Scientist: The target is a DUF7793 domain-containing protein: MNQAVVFEKAKFWRDQDILFITFHNRDICHSMPLAAMERYVDTIHALCENKPTPFLIDVTDALGSYSIAAAKYFGKCKKLEKIRVAEAFVANRIGSKLTIRSFKRIYDSKTPYEICDTTKEALAYCKQFVK

The starting minibinder is: SRKAAEAELTRSHDALLDWIEDNAKSGELTEENVVRRADRIWARFEELTGGKVEPEDYQIFRGIVMIVYRYVKENR

Predicted complex (target, then binder):
């Protein structure tokens, strides 16, 4: 099993050519700062080893919205341009789903994505992009 | 059903964001008009769900609208 990189409010690991991300910020008043997102992007880049990789992003244990600076950085990031081939989001609340849709609309309209109710559905989506 | 209500909310939300972008230079694009349109959409969602809504989801819904509104006003 590949080693996970664990931060205070996020966890990253690669398994079966899929990059897994779990966000678990439970403070609705706390938005993710830009410095944290910069570290997350560096971690993603390192774990993907320059290979085109679908991302599975689980936000079921996360509250609140995004900071504009962090969302802009992640969505516009050139480091991930040829790595991030698709994104499957696991979300269970309408607010989380709207947050994801607005992020994709405003900051990253290019990456194919799907919002899924379960990890199983998200895995199925990601597997379409694994060679 | 809940899924149908969420789909309608999502569609209406996207349409409001489109309206904001399409009216960037219109005198009708004011905070008051945007909030009024957002609240109508949310009221419909409350109706379709029988009032089974979370206050924090309303805050997210409206917050996204206001982010887009301010972005359009500052960059258009």
């Amino acid at each position: 099993m590949n080693q996970a990189v664990v931060f205070e409010k996020a966890k990253f690991w690669r398994d079966q050519d899929i990059l897994f991300i779990t966000f678990h910020n439970r403070d609705i008043c706390h938005s993710m700062p830009l410095a944290a997102m910069e570290r997350y992007v560096d971690t993603i880049h390192a774990l993907c080893e320059n290979k085109p990789t679908p991302f599975l992003i689980d936000v079921t244990d996360a509250l609140g919205s995004y900071s504009i600076a962090a969302a802009k950085y992640f969505g516009k990031c050139k480091k991930l341009e040829k790595i991030r081939v698709a994104e499957a989001f696991v979300a269970n609340r309408i607010g989380s789903k709207l947050t994801i849709r607005s992020f994709k609309r405003i900051y990253d309209s290019k990456t194919p994505y799907e919002i899924c109710d379960t990890t199983k559905e998200a895995l199925a989506y990601c597997k379409q992009f694994v060679k | 059903s809940r899924k149908a209500a969420e789909a309608e909310l999502t569609r209406s939300h996207d349409a409001l964001l489109d309206w904001i972008e399409d009216n960037a230079k219109s005198g009708e694009l004011t905070e008051e008009n945007v909030v009024r349109r957002a609240d109508r959409i949310w009221a419909r969602f409350e109706e379709l769900t029988g009032g089974k809504v979370e206050p924090e989801d309303y805050q997210i819904f409206r917050g996204i609208v206001m982010i887009v509104y301010r972005y359009v006003k500052e960059n258009r």

All structures and binding outcomes here are predicted by a model, not measured.

The first trial is E21D, on the binder's helix 1, where E21 forms a salt bridge with target R105. True or false: it changes binding very little.

Colleague: True, as predicted. D21 keeps the bridge, so the shorter acid apparently reaches far enough. The starting sequence remains the working design.

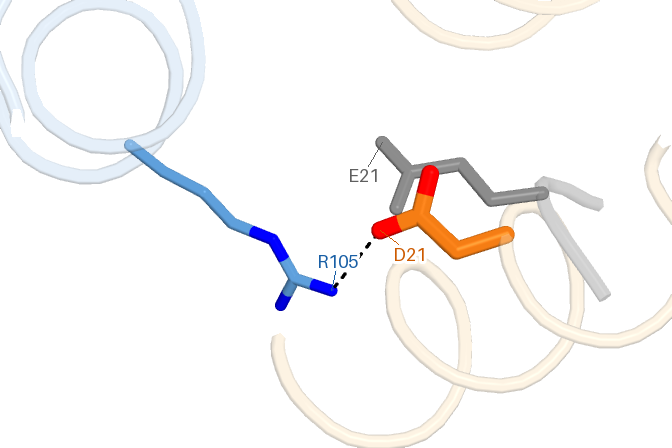
E21D beside target R105, with the old side chain gray, the new one orange and the target blue. In every panel, a dashed line is a polar contact in that particular model; the text goes by what most predictions agree on, which may be fewer bonds.

Scientist: On helix 3, binder I60 rests against target G95. What does I60V do to the interaction?

Colleague: Nothing notable; the modelled interaction holds. Valine still meets G95, suggesting that isoleucine's extra carbon adds little. I60 stays.

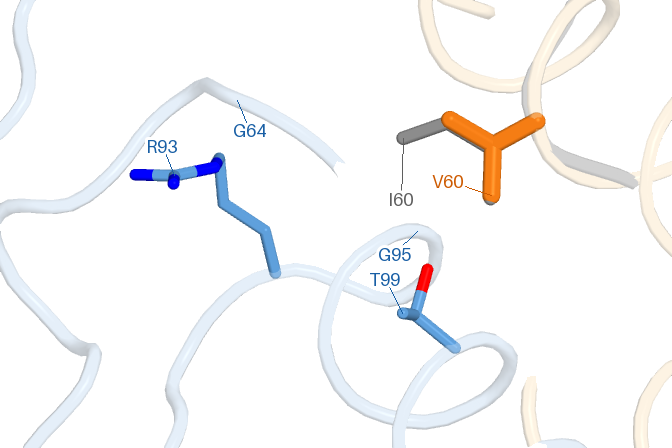
I60V with target G64, R93, G95 and T99.

Scientist: Binder I64, also on helix 3, touches target L98 and S102. Does I64A weaken the interaction?

Colleague: No, the predicted interaction tightens. Alanine contacts target L98 and T99, and its backbone hydrogen-bonds to S102. Binder H13 and L17 also reach S102, and binder L9 reaches L98. Removing bulk probably lets the helices settle closer together. I64A joins the working design.

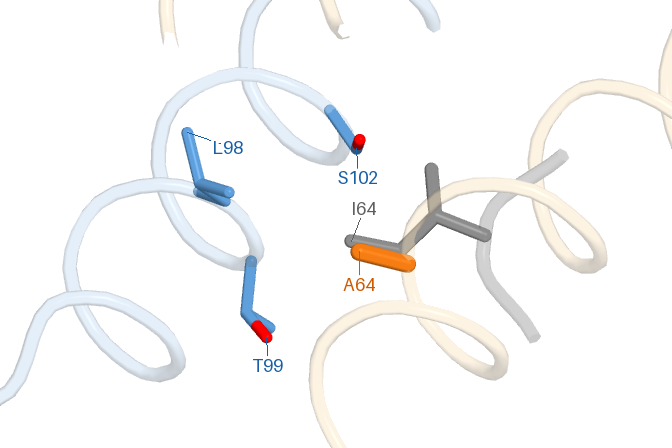
I64A with target L98, T99 and S102.

Scientist: Binder L9, on helix 1, now lies against target I94 and L98. Is the L9M variant predicted to bind more strongly?

Colleague: No, it appears comparable. Methionine covers the same pair, so either hydrophobic side chain seems to serve. A new salt bridge from binder E6 to target K97 brings no evident benefit, and L9 stays.

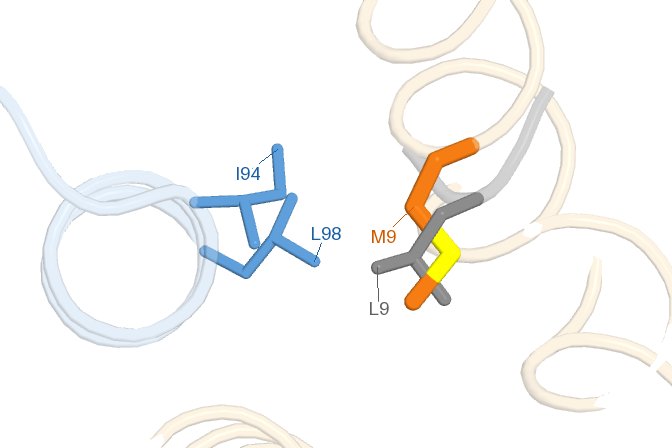
L9M with target I94 and L98.

Scientist: Binder I67, on helix 3, contacts target I106. Is I67F an upgrade or a downgrade?

Colleague: Neither; it is predicted to be a sideways move. The ring meets target I68, A71 and Y107 instead, perhaps trading one hydrophobic patch for another of similar worth. I67 stays.

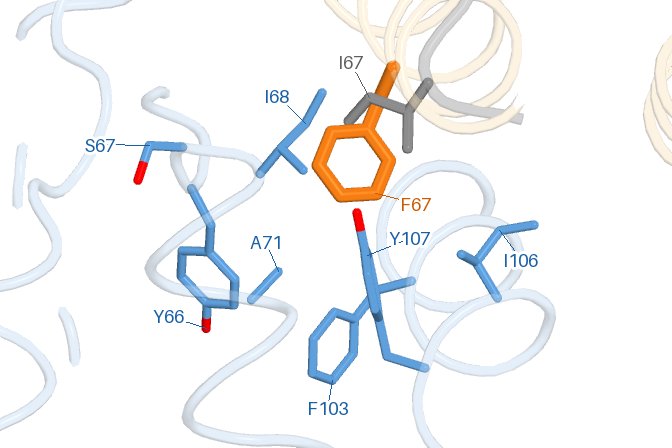
I67F with target I68, A71, I106 and Y107.

Scientist: Binder T10, on helix 1, touches target L98 and R101. True or false: T10I changes binding very little.

Colleague: False; predicted binding improves. Isoleucine keeps target R101 and contacts I94 in place of L98. A wholly nonpolar side chain probably suits I94 and the hydrocarbon stem of arginine better than threonine does. T10I is carried forward with I64A.

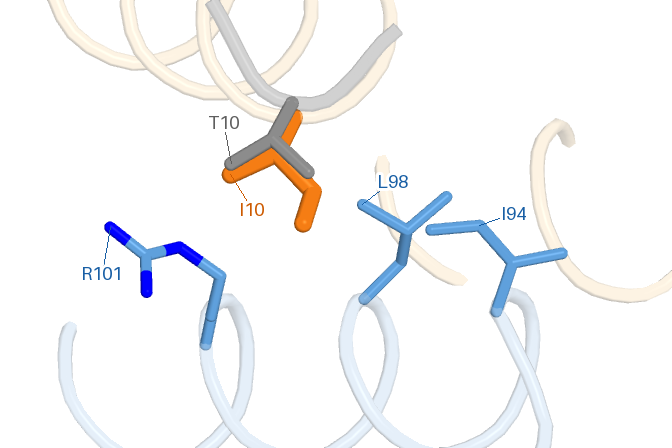
T10I with target I94, L98 and R101.

Scientist: In this working design, binder I67 touches target Y66, I68 and I106. What does I67F do now?

Colleague: It loosens the modelled interaction. Phenylalanine keeps target I68 and I106 but exchanges Y66 for S102. The same mutation was neutral earlier, so its cost seems to depend on context: isoleucine now has a broader fit to lose. I67 stays.

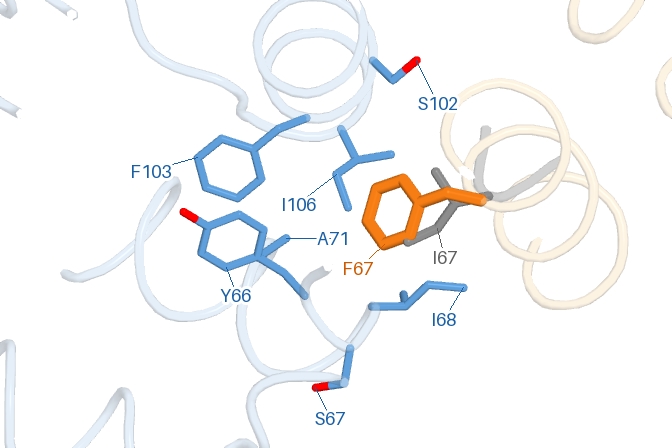
I67F with target Y66, I68, S102 and I106.

Scientist: Does I67A, shrinking that same side chain beside target Y66, I68 and I106, weaken the interaction?

Colleague: Yes, it is predicted to. Alanine only grazes those residues, and binder A64 loses its contact with target L98. A methyl group is probably too small to fill this space, so isoleucine is kept.

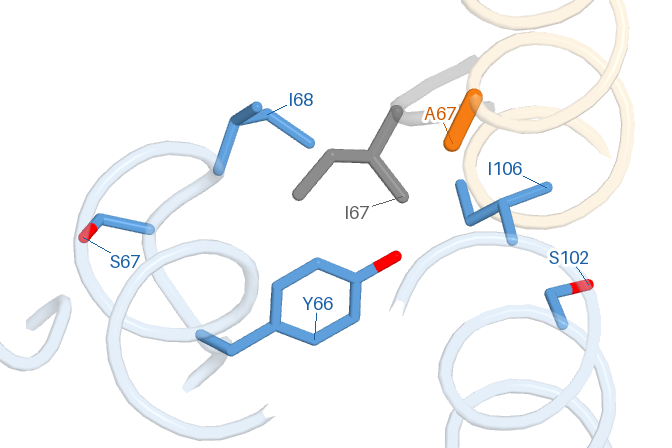
I67A with target Y66, I68 and I106.

Scientist: Binder D18, on helix 1, makes a salt bridge with target R105. Is the D18Q variant predicted to bind more strongly?

Colleague: No, it appears to bind more weakly. Glutamine hydrogen-bonds to R105 but is neutral, which suggests that the negative charge itself matters. D18 stays.

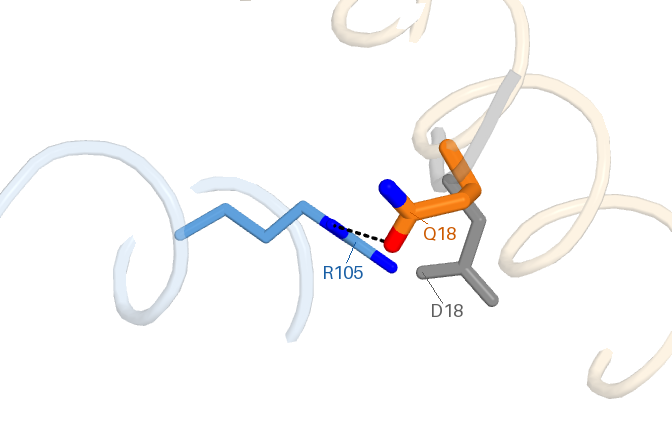
D18Q with target R105.

Scientist: Binder E56, on helix 3, forms a salt bridge with target R93. Is E56K an upgrade or a downgrade?

Colleague: Neither, by the prediction. Lysine merely brushes target I28, and neighbouring binder D57 loses its own bridge to R93 too. The contacts don't explain why those losses cost so little. E56 remains.

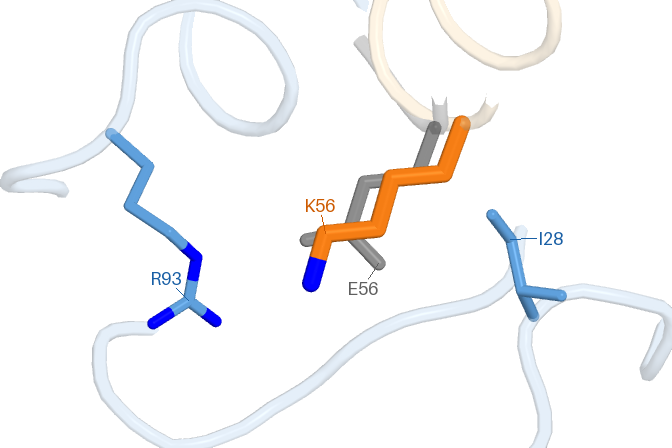
E56K with target I28 and R93.

Scientist: On helix 1, binder D14 has a salt bridge with target R101 and a backbone hydrogen bond to target R105. True or false: D14E changes binding very little.

Colleague: True, in the model. Glutamate keeps both links, lies along R101 and adds a salt bridge to R105. With binder D18 and E21 already near R105, another acid may be redundant. D14 stays.

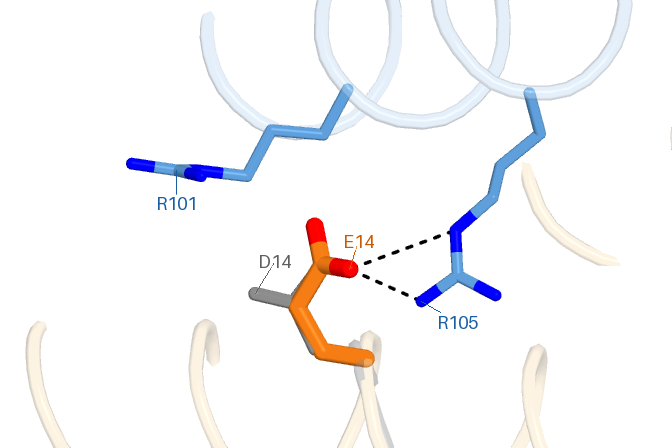
D14E with target R101 and R105.

Scientist: Binder R2, at the start of helix 1, only skims target I94. What does R2Y do?

Colleague: It loosens the predicted interaction. Tyrosine is just as marginal against I94. Binder K3 gains a bridge to target D117 but approaches the like-charged K97, while binder I60, I67 and Y71 lose contacts with target I28, Y66 and I68, respectively. The binder may shift as a whole, though the local contacts don't say why. R2 stays.

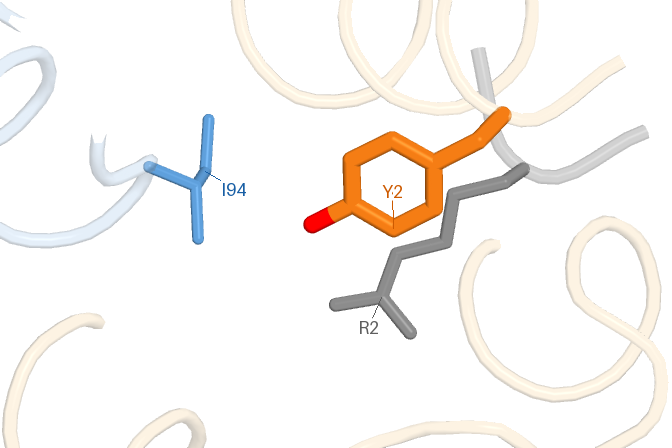
R2Y with target I94.

Scientist: Binder A64 touches target L98, and its backbone hydrogen-bonds to target S102. Does A64G weaken the interaction?

Colleague: No, the computed interaction is essentially unaffected. Glycine has only a glancing contact with S102. Binder H13 loses its hydrogen bond to S102 and binder I67 leaves target I106, but binder I10 gains target L98, and binder F45 and D57 gain target I94. These changes may cancel out, with smallness being the main requirement here. Alanine stays.

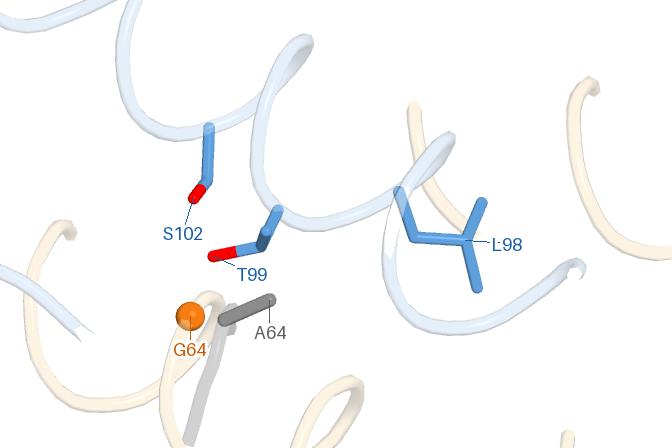
A64G with target L98, T99 and S102.

Scientist: Binder I60 now sits against target I28 and G95. Is the I60M variant predicted to bind more strongly?

Colleague: Yes, it appears to. Methionine keeps both contacts and extends to target L63 and S96, while binder D57 gains a hydrogen bond to the G95 backbone. The longer, flexible chain probably fills space that isoleucine and valine cannot reach. I60M joins the working design.

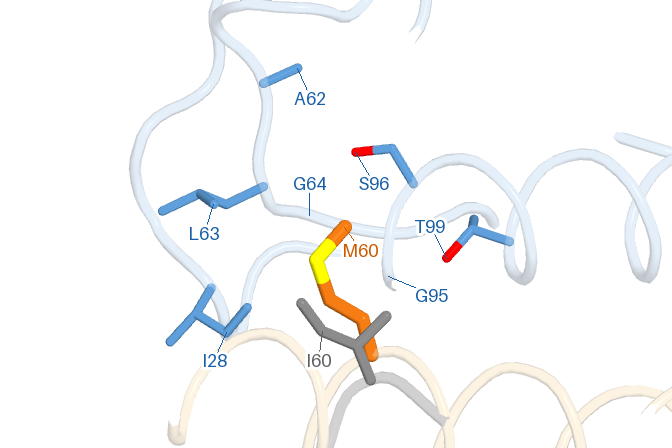
I60M with target I28, L63, G95 and S96.

Scientist: With binder M60 among target I28, L63, G95 and S96, is M60E an upgrade or a downgrade?

Colleague: A predicted downgrade. Glutamate forms a salt bridge with target R93, but of the old contacts it keeps only G95. Binder D57 also loses its hold on G95, and binder Q59 leaves target I28. The charge pair seems a poor substitute for nonpolar packing, so M60 stays.

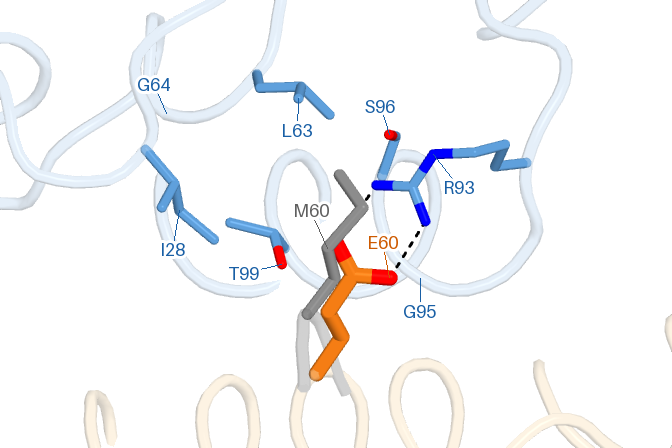
M60E with target I28, L63, R93, G95 and S96.

Scientist: Binder L9 still rests on target I94 and L98. True or false: L9R changes binding very little.

Colleague: False; predicted binding deteriorates sharply. Arginine finds no stable partner, and the helix 1 contacts rearrange. Binder E6 and I10 lose target I94, and I10 also loses R101, while binder H13 moves onto target K97 and R101 and binder L16 onto target L98. A hydrophobic patch that accepts leucine or methionine probably cannot bury a charge. L9 stays.

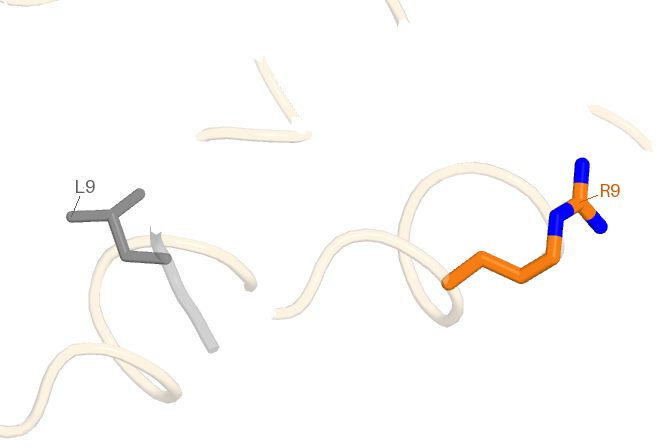
L9R, with the old binder laid onto the new pose and no target residue close enough to draw.

Scientist: Which design is best overall?

Colleague: The T10I/I60M/I64A variant, which has a confidently modelled interface and is predicted to bind far better than the start: SRKAAEAELIRSHDALLDWIEDNAKSGELTEENVVRRADRIWARFEELTGGKVEPEDYQMFRGAVMIVYRYVKENR

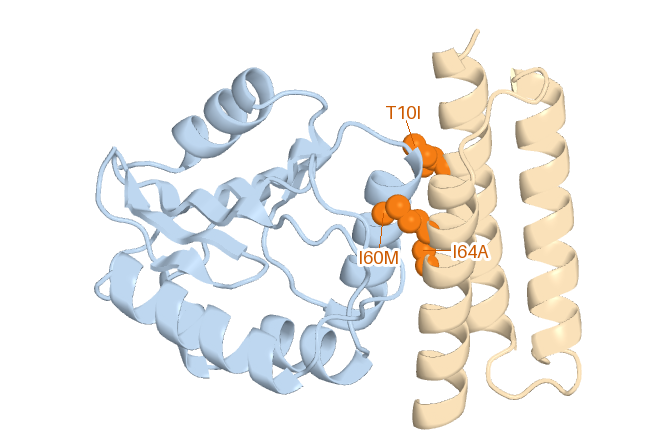
The final complex, with the target pale blue, the binder pale orange and the T10I/I60M/I64A side chains as orange spheres.

Scientist: What does this target want from a binder?

Colleague: The predictions favor hydrophobic side chains at binder positions 9 and 10, covering target I94, L98 and the stem of R101. Further along helix 1, acids at 14, 18 and 21 pair with target R101 and R105. Either acid serves at 14 or 21, and the charge at 18 appears worth keeping.

On helix 3, they favor a long, flexible methionine at 60 reaching target L63 and S96, a small residue at 64 facing target L98 and S102, and a mid-sized isoleucine at 67 against target Y66, I68 and I106.

They disfavor arginine at binder position 9 above all, along with glutamate at 60, bulk at 64, alanine at 67, glutamine at 18 and tyrosine at 2. Phenylalanine at 67 is at best neutral.